Scientist: The target is a bacterial thioesterase: MPIRWGDMDAMGHLNNGTYFRYMETARIDWMHSIGFQPDPGGEGMVIVNAFCNFYRQIEYPGDVLLKMYVSDPGRTTFESWATMARRDAPDVVCAAGGATTIWVDFPKQKARDLPAWLREIVSVPSA

The starting minibinder is: MRPVEAELSEENRRELEEVFKNFDPSNEADVFRAMRIARRIVRELAERLGARNIVVMIEIDDGGRVRVYFAYRRV

This is the structural model for those sequences.
Amino acid sequence: MPIRWGDMDAMGHLNNGTYFRYMETARIDWMHSIGFQPDPGGEGMVIVNAFCNFYRQIEYPGDVLLKMYVSDPGRTTFESWATMARRDAPDVVCAAGGATTIWVDFPKQKARDLPAWLREIVSVPSA
Amino acid sequence: MRPVEAELSEENRRELEEVFKNFDPSNEADVFRAMRIARRIVRELAERLGARNIVVMIEIDDGGRVRVYFAYRRV
Repeated sequence: MPIRWGDMDAMGHLNNGTYFRYMETARIDWMHSIGFQPDPGGEGMVIVNAFCNFYRQIEYPGDVLLKMYVSDPGRTTFESWATMARRDAPDVVCAAGGATTIWVDFPKQKARDLPAWLREIVSVPSA
Repeated sequence: MRPVEAELSEENRRELEEVFKNFDPSNEADVFRAMRIARRIVRELAERLGARNIVVMIEIDDGGRVRVYFAYRRV
């Protein structure tokens, strides 16, 4: 993910909100990679909470390397995790976070059991 | 959105401070241990507030001190 000058705060560091946007982009890309697209008229995934731990400041210019993981399926939920590092120093994690995702019936605005295909995907050990 | 500093349980504060005392951001075990603690804090805060869409931010200063903030997340 390219670091944009407009994403800097007044101190010249990556705005905290931008880390959450990077993680959101990764979740959307992951959904596409498993063959799922959000459908407002059907069922889909939404997050119910998120967190981010900030270890090192990130500054323009450069690129962020994001690694994403999924785990811990519950009845209607699963967890996602992400680490963020600079591409030019990929072994040093600058920030790390995650989100709890819930499966929702959008017309009824009601949580639903994870579909079996999704439960299977989330249950595979990451690697 | 204006972050509010969270009150942590003694156990959560101790575990965070222990992990961040000698935190190595190149050590995968440290990174995931910190994330698991953060996940637990998120769940405890969400239950306590009876709320959804909570965002938690954890910052570490130069001395290894940990500050935890939460905010109402815009969707």

Colleague: Every structure and every effect on binding here is a model's prediction, not a measurement.

Scientist: How does the first candidate fare, with N53→Y/I60→L in the binder's first strand?

Colleague: It is superior by the score and becomes the running best. Binder N53 made a backbone hydrogen bond with target V48. The tyrosine lies against target I47 and V48, while binder I54 takes over that bond. Binder L60 loses the isoleucine's contact with target Y55, so covering the hydrophobic pair seems the likelier benefit, though neither replacement is tested alone.

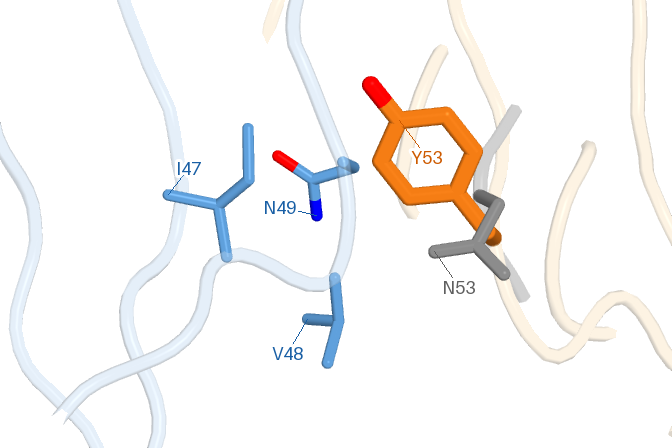
Binder N53→Y, with the old side chain gray, the new one orange, and target I47, V48 and N49 blue. Throughout, dashed lines are the polar contacts of just the one model drawn; a bond that most other predictions lack is treated as absent in the text.

Scientist: What about F32→R/A38→G/I58→T, in the second helix and first strand?

Colleague: By the model, it is less likely to bind. Arginine gives up the phenylalanine's contact with target Y69, and glycine hardly reaches target F51, where alanine rested. Binder T58 keeps its backbone pairing and adds a hydrogen bond to target N53, apparently too little to offset the lost nonpolar contact.

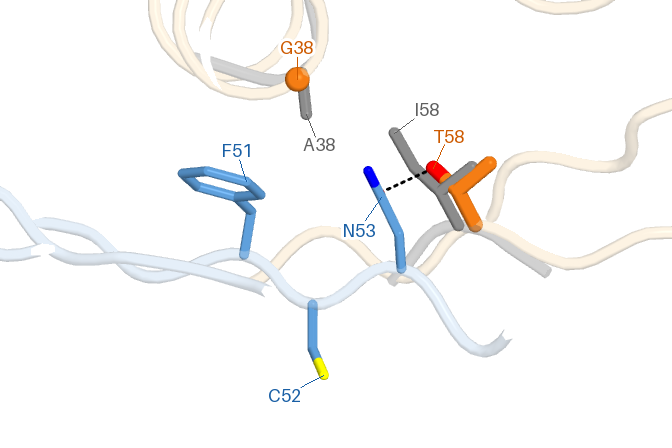
Binder I58→T and A38→G with target F51, C52 and N53.

Scientist: And M35→Y/R39→K, both in the second helix?

Colleague: That is far inferior by the score. Binder M35 lay among target F51, W81, A96 and G97, and binder R39 formed a salt bridge with target E79. The model cannot place this candidate reliably, so its contacts are unknown. A rigid ring may not fit where flexible methionine did.

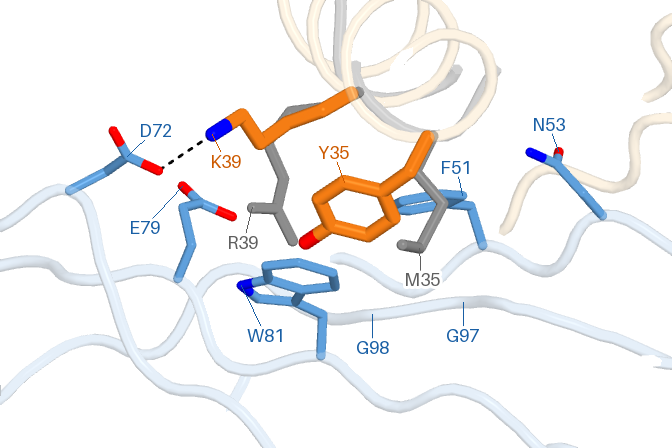
Binder M35→Y/R39→K with target F51, E79, W81 and their neighbours.

Scientist: What happens with S26→K/M35→W, in a loop and the second helix?

Colleague: The model makes it much less likely to bind, with no dependable placement. Binder S26 only grazed target D91, whereas M35 was well surrounded. Both candidates with an aromatic residue at 35 fare badly, which suggests limited room, although each carries another replacement.

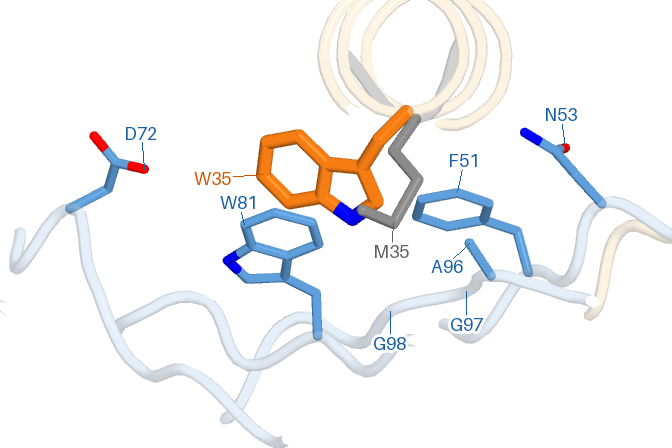
Binder M35→W with target F51, W81, A96 and nearby residues.

Scientist: How about E28→V/R52→P, in the second helix and first strand?

Colleague: It is inferior by the score, and its position on the target is uncertain. The old residues only brushed target Y69 and V48, respectively, so contacts explain little. Proline lacks a backbone NH and might distort the strand that pairs with the target.

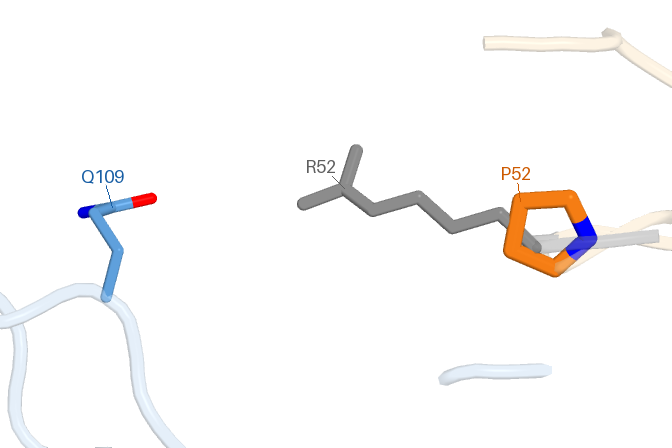
Binder R52→P with target Q109.

Scientist: Next is F32→E/A34→I/I58→E, in the same helix and strand.

Colleague: By the score it is far inferior, and no reliable complex emerges. Binder F32 leaned on target Y69, while the backbone of A34 and the side chain of I58 met target N53. Replacing two hydrophobic residues with carboxylates may be costly, since charges resist leaving water.

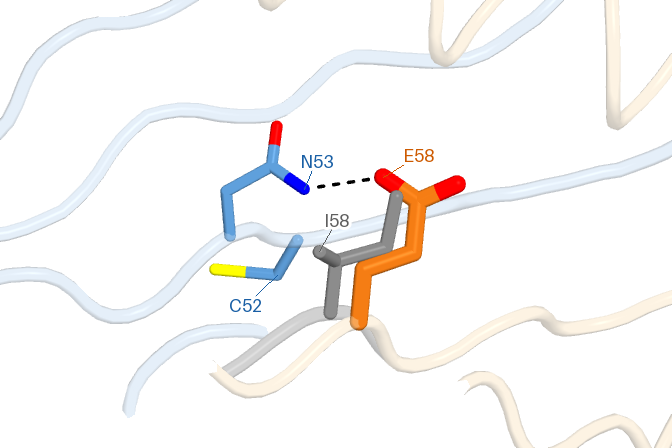
Binder I58→E with target C52 and N53.

Scientist: What does F32→Y/A34→V/R39→K do, all within the second helix?

Colleague: It is much less likely to bind, by the model. The original residues met target Y69, N53 and E79, among others, and the new arrangement is too uncertain to read. This candidate shares R39→K with one earlier loser and a bulkier residue 34 with another, so either could be responsible.

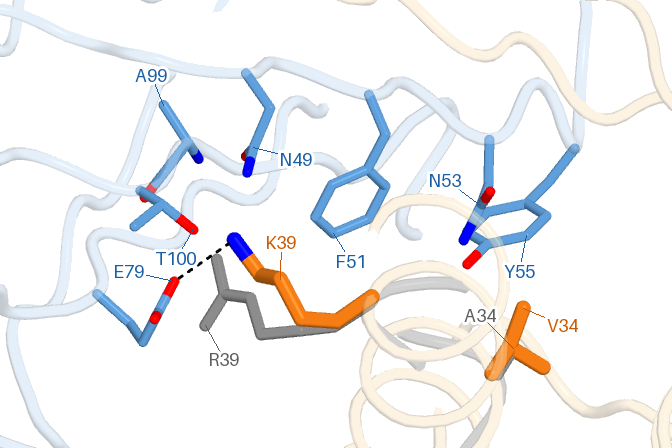
Binder R39→K and A34→V with target residues including F51, N53 and E79.

Scientist: And P25→A/V42→L/I58→K, spread over loop, helix and strand?

Colleague: This one is far inferior by the score, with no trustworthy placement. Binder P25 nestled against target R56, V92 and V93, binder V42 against target N49 and F51, and binder I58 against target N53. Three separate footholds change together, so the cause is unresolved.

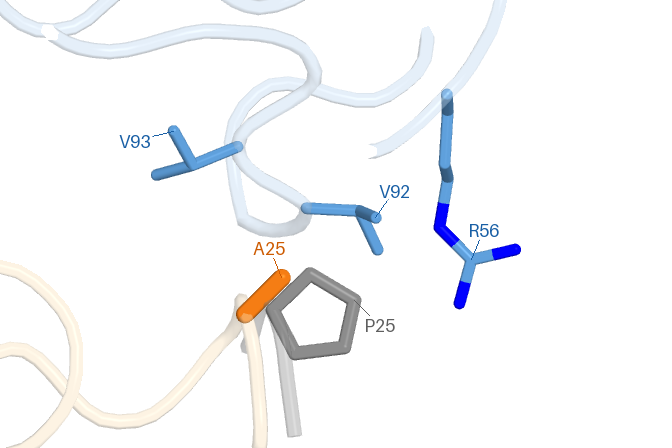
Binder P25→A with target R56, V92 and V93.

Scientist: How does F32→L/Y53→W compare, in the second helix and first strand?

Colleague: It is inferior by the score, so the first candidate remains the running best. Leucine scarcely reaches target Y69, and tryptophan keeps target V48 but loses I47. A salt bridge appears between binder R43 and target E79, but the poorer packing seems to outweigh it.

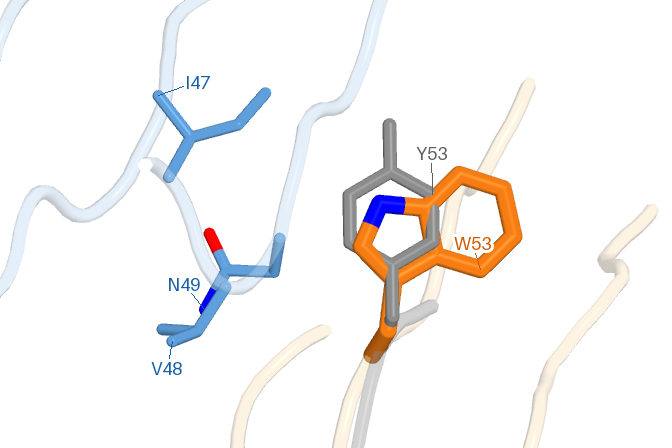
Binder Y53→W with target I47, V48 and N49.

Scientist: What about R43→K/E59→F, again in that helix and strand?

Colleague: By the model it is more likely to bind, and both replacements carry forward. Binder K43 forms a salt bridge with target E79, where the arginine had no stable contact. Binder F59 meets target F54 as the glutamate did, but a ring is plausibly a better partner for that nonpolar side chain. Elsewhere, binder F20 and F32 gain contacts and A34 loses its hydrogen bond. Either replacement could account for the gain.

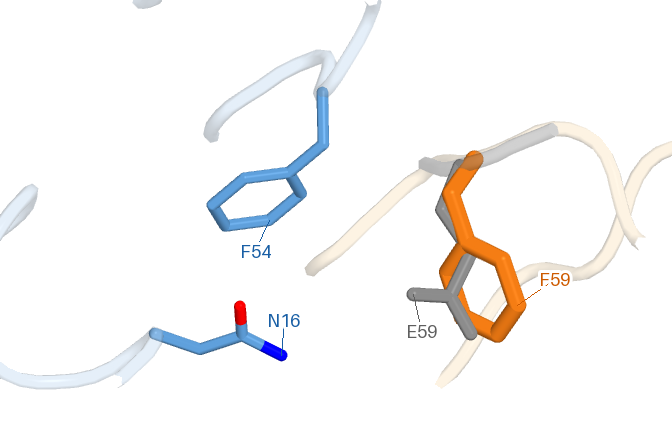
Binder E59→F with target N16 and F54.

Scientist: Then comes V42→W/V56→L, one in the helix and one in the strand.

Colleague: It is far inferior by the score to the new running best. Both valines touched target F51, and binder V56 paired its backbone with target A50 and C52. The model finds no convincing arrangement, perhaps because the larger side chains crowd the space around F51.

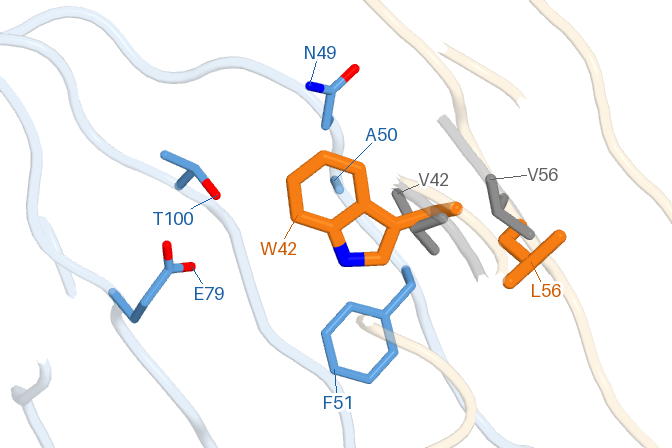
Binder V42→W/V56→L with target N49, A50, F51, E79 and T100.

Scientist: And F20→L/V56→L, which brings in the binder's first helix?

Colleague: That is less likely to bind, by the model. Binder F20 rested on target N53 and Y55, while leucine only skims Y55. Binder L56 keeps the strand pairing, though binder V42 loses target F51. Since V56→L is compatible with a modelled complex here, V42→W was probably the larger problem before.

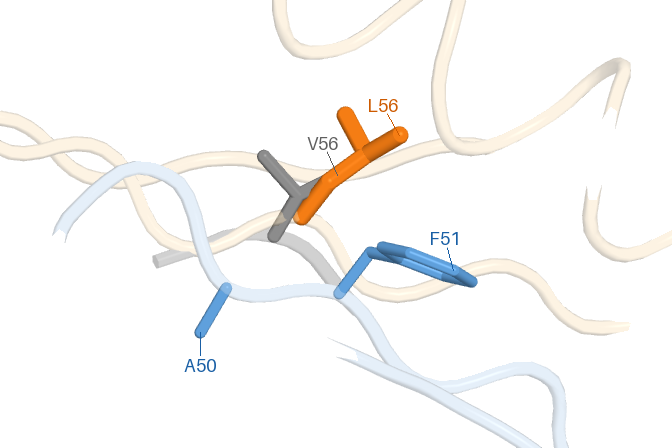
Binder V56→L with target A50 and F51.

Scientist: What comes of F23→W/R36→M/A38→T, in the loop and second helix?

Colleague: By the score, it is far inferior. Binder W23 still meets target Y55, and T38 keeps target F51 while adding a hydrogen bond to target N53. Binder M36 retains target W81 but loses the arginine's salt bridge with target D72. That may matter, but the contacts do not clearly explain so large a drop.

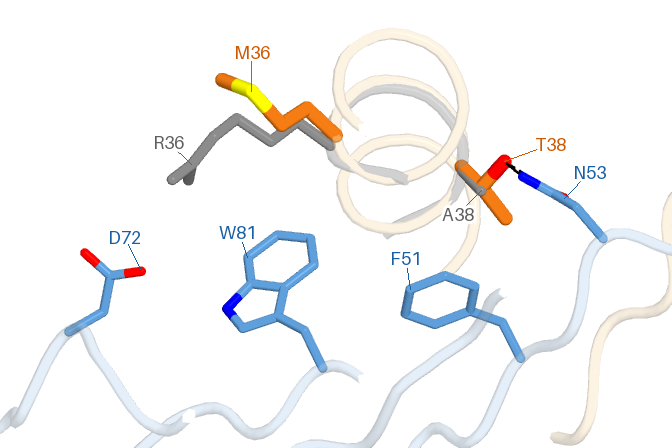
Binder A38→T and R36→M with target F51, N53, D72 and W81.

Scientist: How about R39→Y/V42→L, a turn apart on the second helix?

Colleague: The model rates it much less likely to bind. Tyrosine keeps target F51 and W81 but trades the salt bridge with target E79 for a hydrogen bond, and binder K43 loses its bridge too. Leucine adds a contact with target A50. Every candidate that enlarges residue 42 has fared badly, hinting that bulk there displaces the helix.

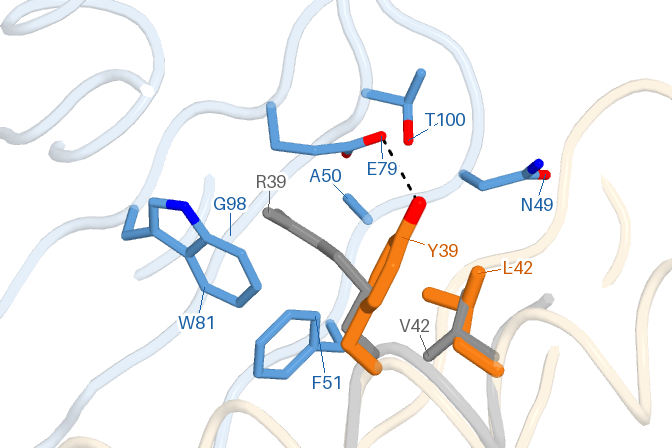
Binder R39→Y/V42→L with target N49, F51, E79, W81 and their neighbours.

Scientist: What about R39→M/R52→A/V55→E, across the second helix and first strand?

Colleague: It is superior by the score and becomes the running best. Binder M39 gives up the salt bridge with target E79, keeps target F51 and W81, and reaches target A99. A flexible, uncharged chain may suit this nonpolar patch. Binder A52 stays marginal at target V48, and E55 touches target F20 as the valine did. Binder Y53 also gains target N49, while F59 loses target F54. No single replacement can be credited.

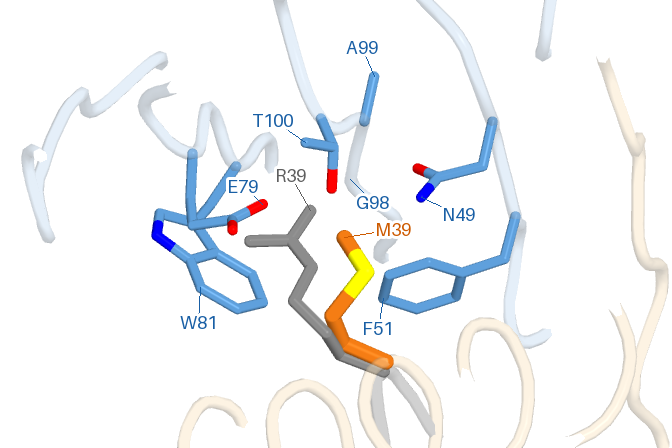
Binder R39→M with target residues including F51, E79, W81 and A99.

Scientist: And F20→Y/F70→V, in the first helix and second strand?

Colleague: It is more likely to bind, by the model, and both replacements are kept. Binder Y20 preserves the ring contact with target Y55 and turns a simple contact with target N53 into a hydrogen bond. Binder F59 regains target F54, while E28, F32 and M35 each lose a contact. The new bond is a plausible cause, but residue 70, which has no lasting target contact in either form, could act through the fold.

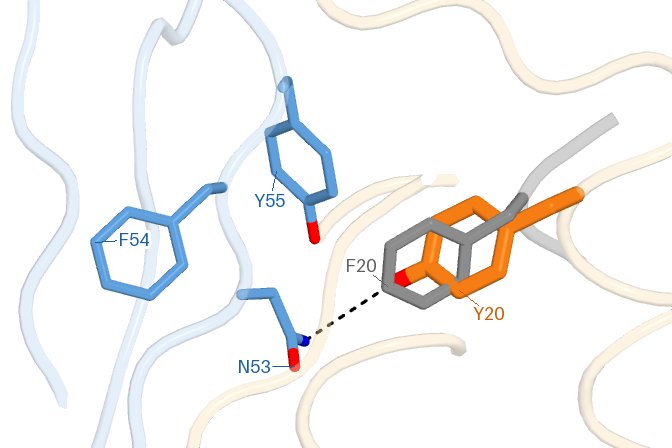
Binder F20→Y with target N53, F54 and Y55.

Scientist: Which design is best overall?

Colleague: That last candidate, which is far superior to the start by the score and has a confidently predicted interface. It carries F20→Y/R39→M/R43→K/R52→A/N53→Y/V55→E/E59→F/I60→L/F70→V.

Its sequence is: MRPVEAELSEENRRELEEVYKNFDPSNEADVFRAMRIAMRIVKELAERLGAAYIEVMIFLDDGGRVRVYVAYRRV

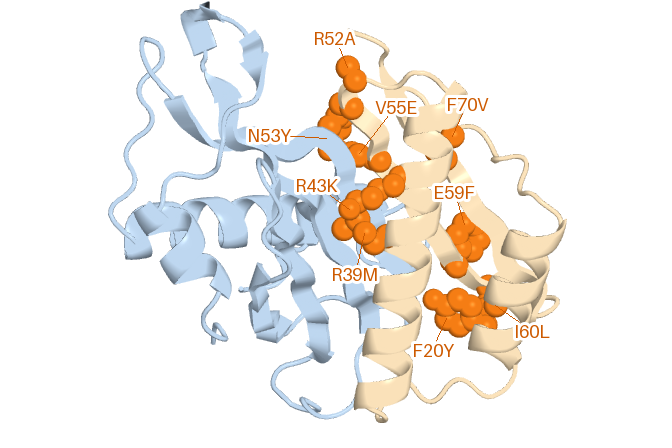
The final complex, with the target pale blue, the binder pale orange, and side chains that differ from the start as orange spheres.

Scientist: So what does this target want from a binder?

Colleague: The predictions favor a strand that extends the target's sheet, with the backbones of binder I54, V56 and I58 pairing with target V48, A50, C52 and F54. Along it, binder Y53 covers target I47 and V48, while binder M57 and F59 cover target F54.

Beside the strand, they favor a helix with flexible methionines at 35 and 39 against target F51 and W81, compact A38 and V42, and F32 on target Y69. Positive charges at binder 36 and 43 meet target D72 and E79. Rings at binder 20 and 23 lie on target Y55, with the tyrosine also bonding to target N53, and binder P25 holds the loop against target V92 and V93.

They disfavor aromatic residues at binder 35, lysine or tyrosine at 39, extra bulk at 34, 42 or 56, charge at 58, proline at 52, and replacing F32 or A38. Because the replacements always come in groups, these are patterns across candidates rather than isolated effects.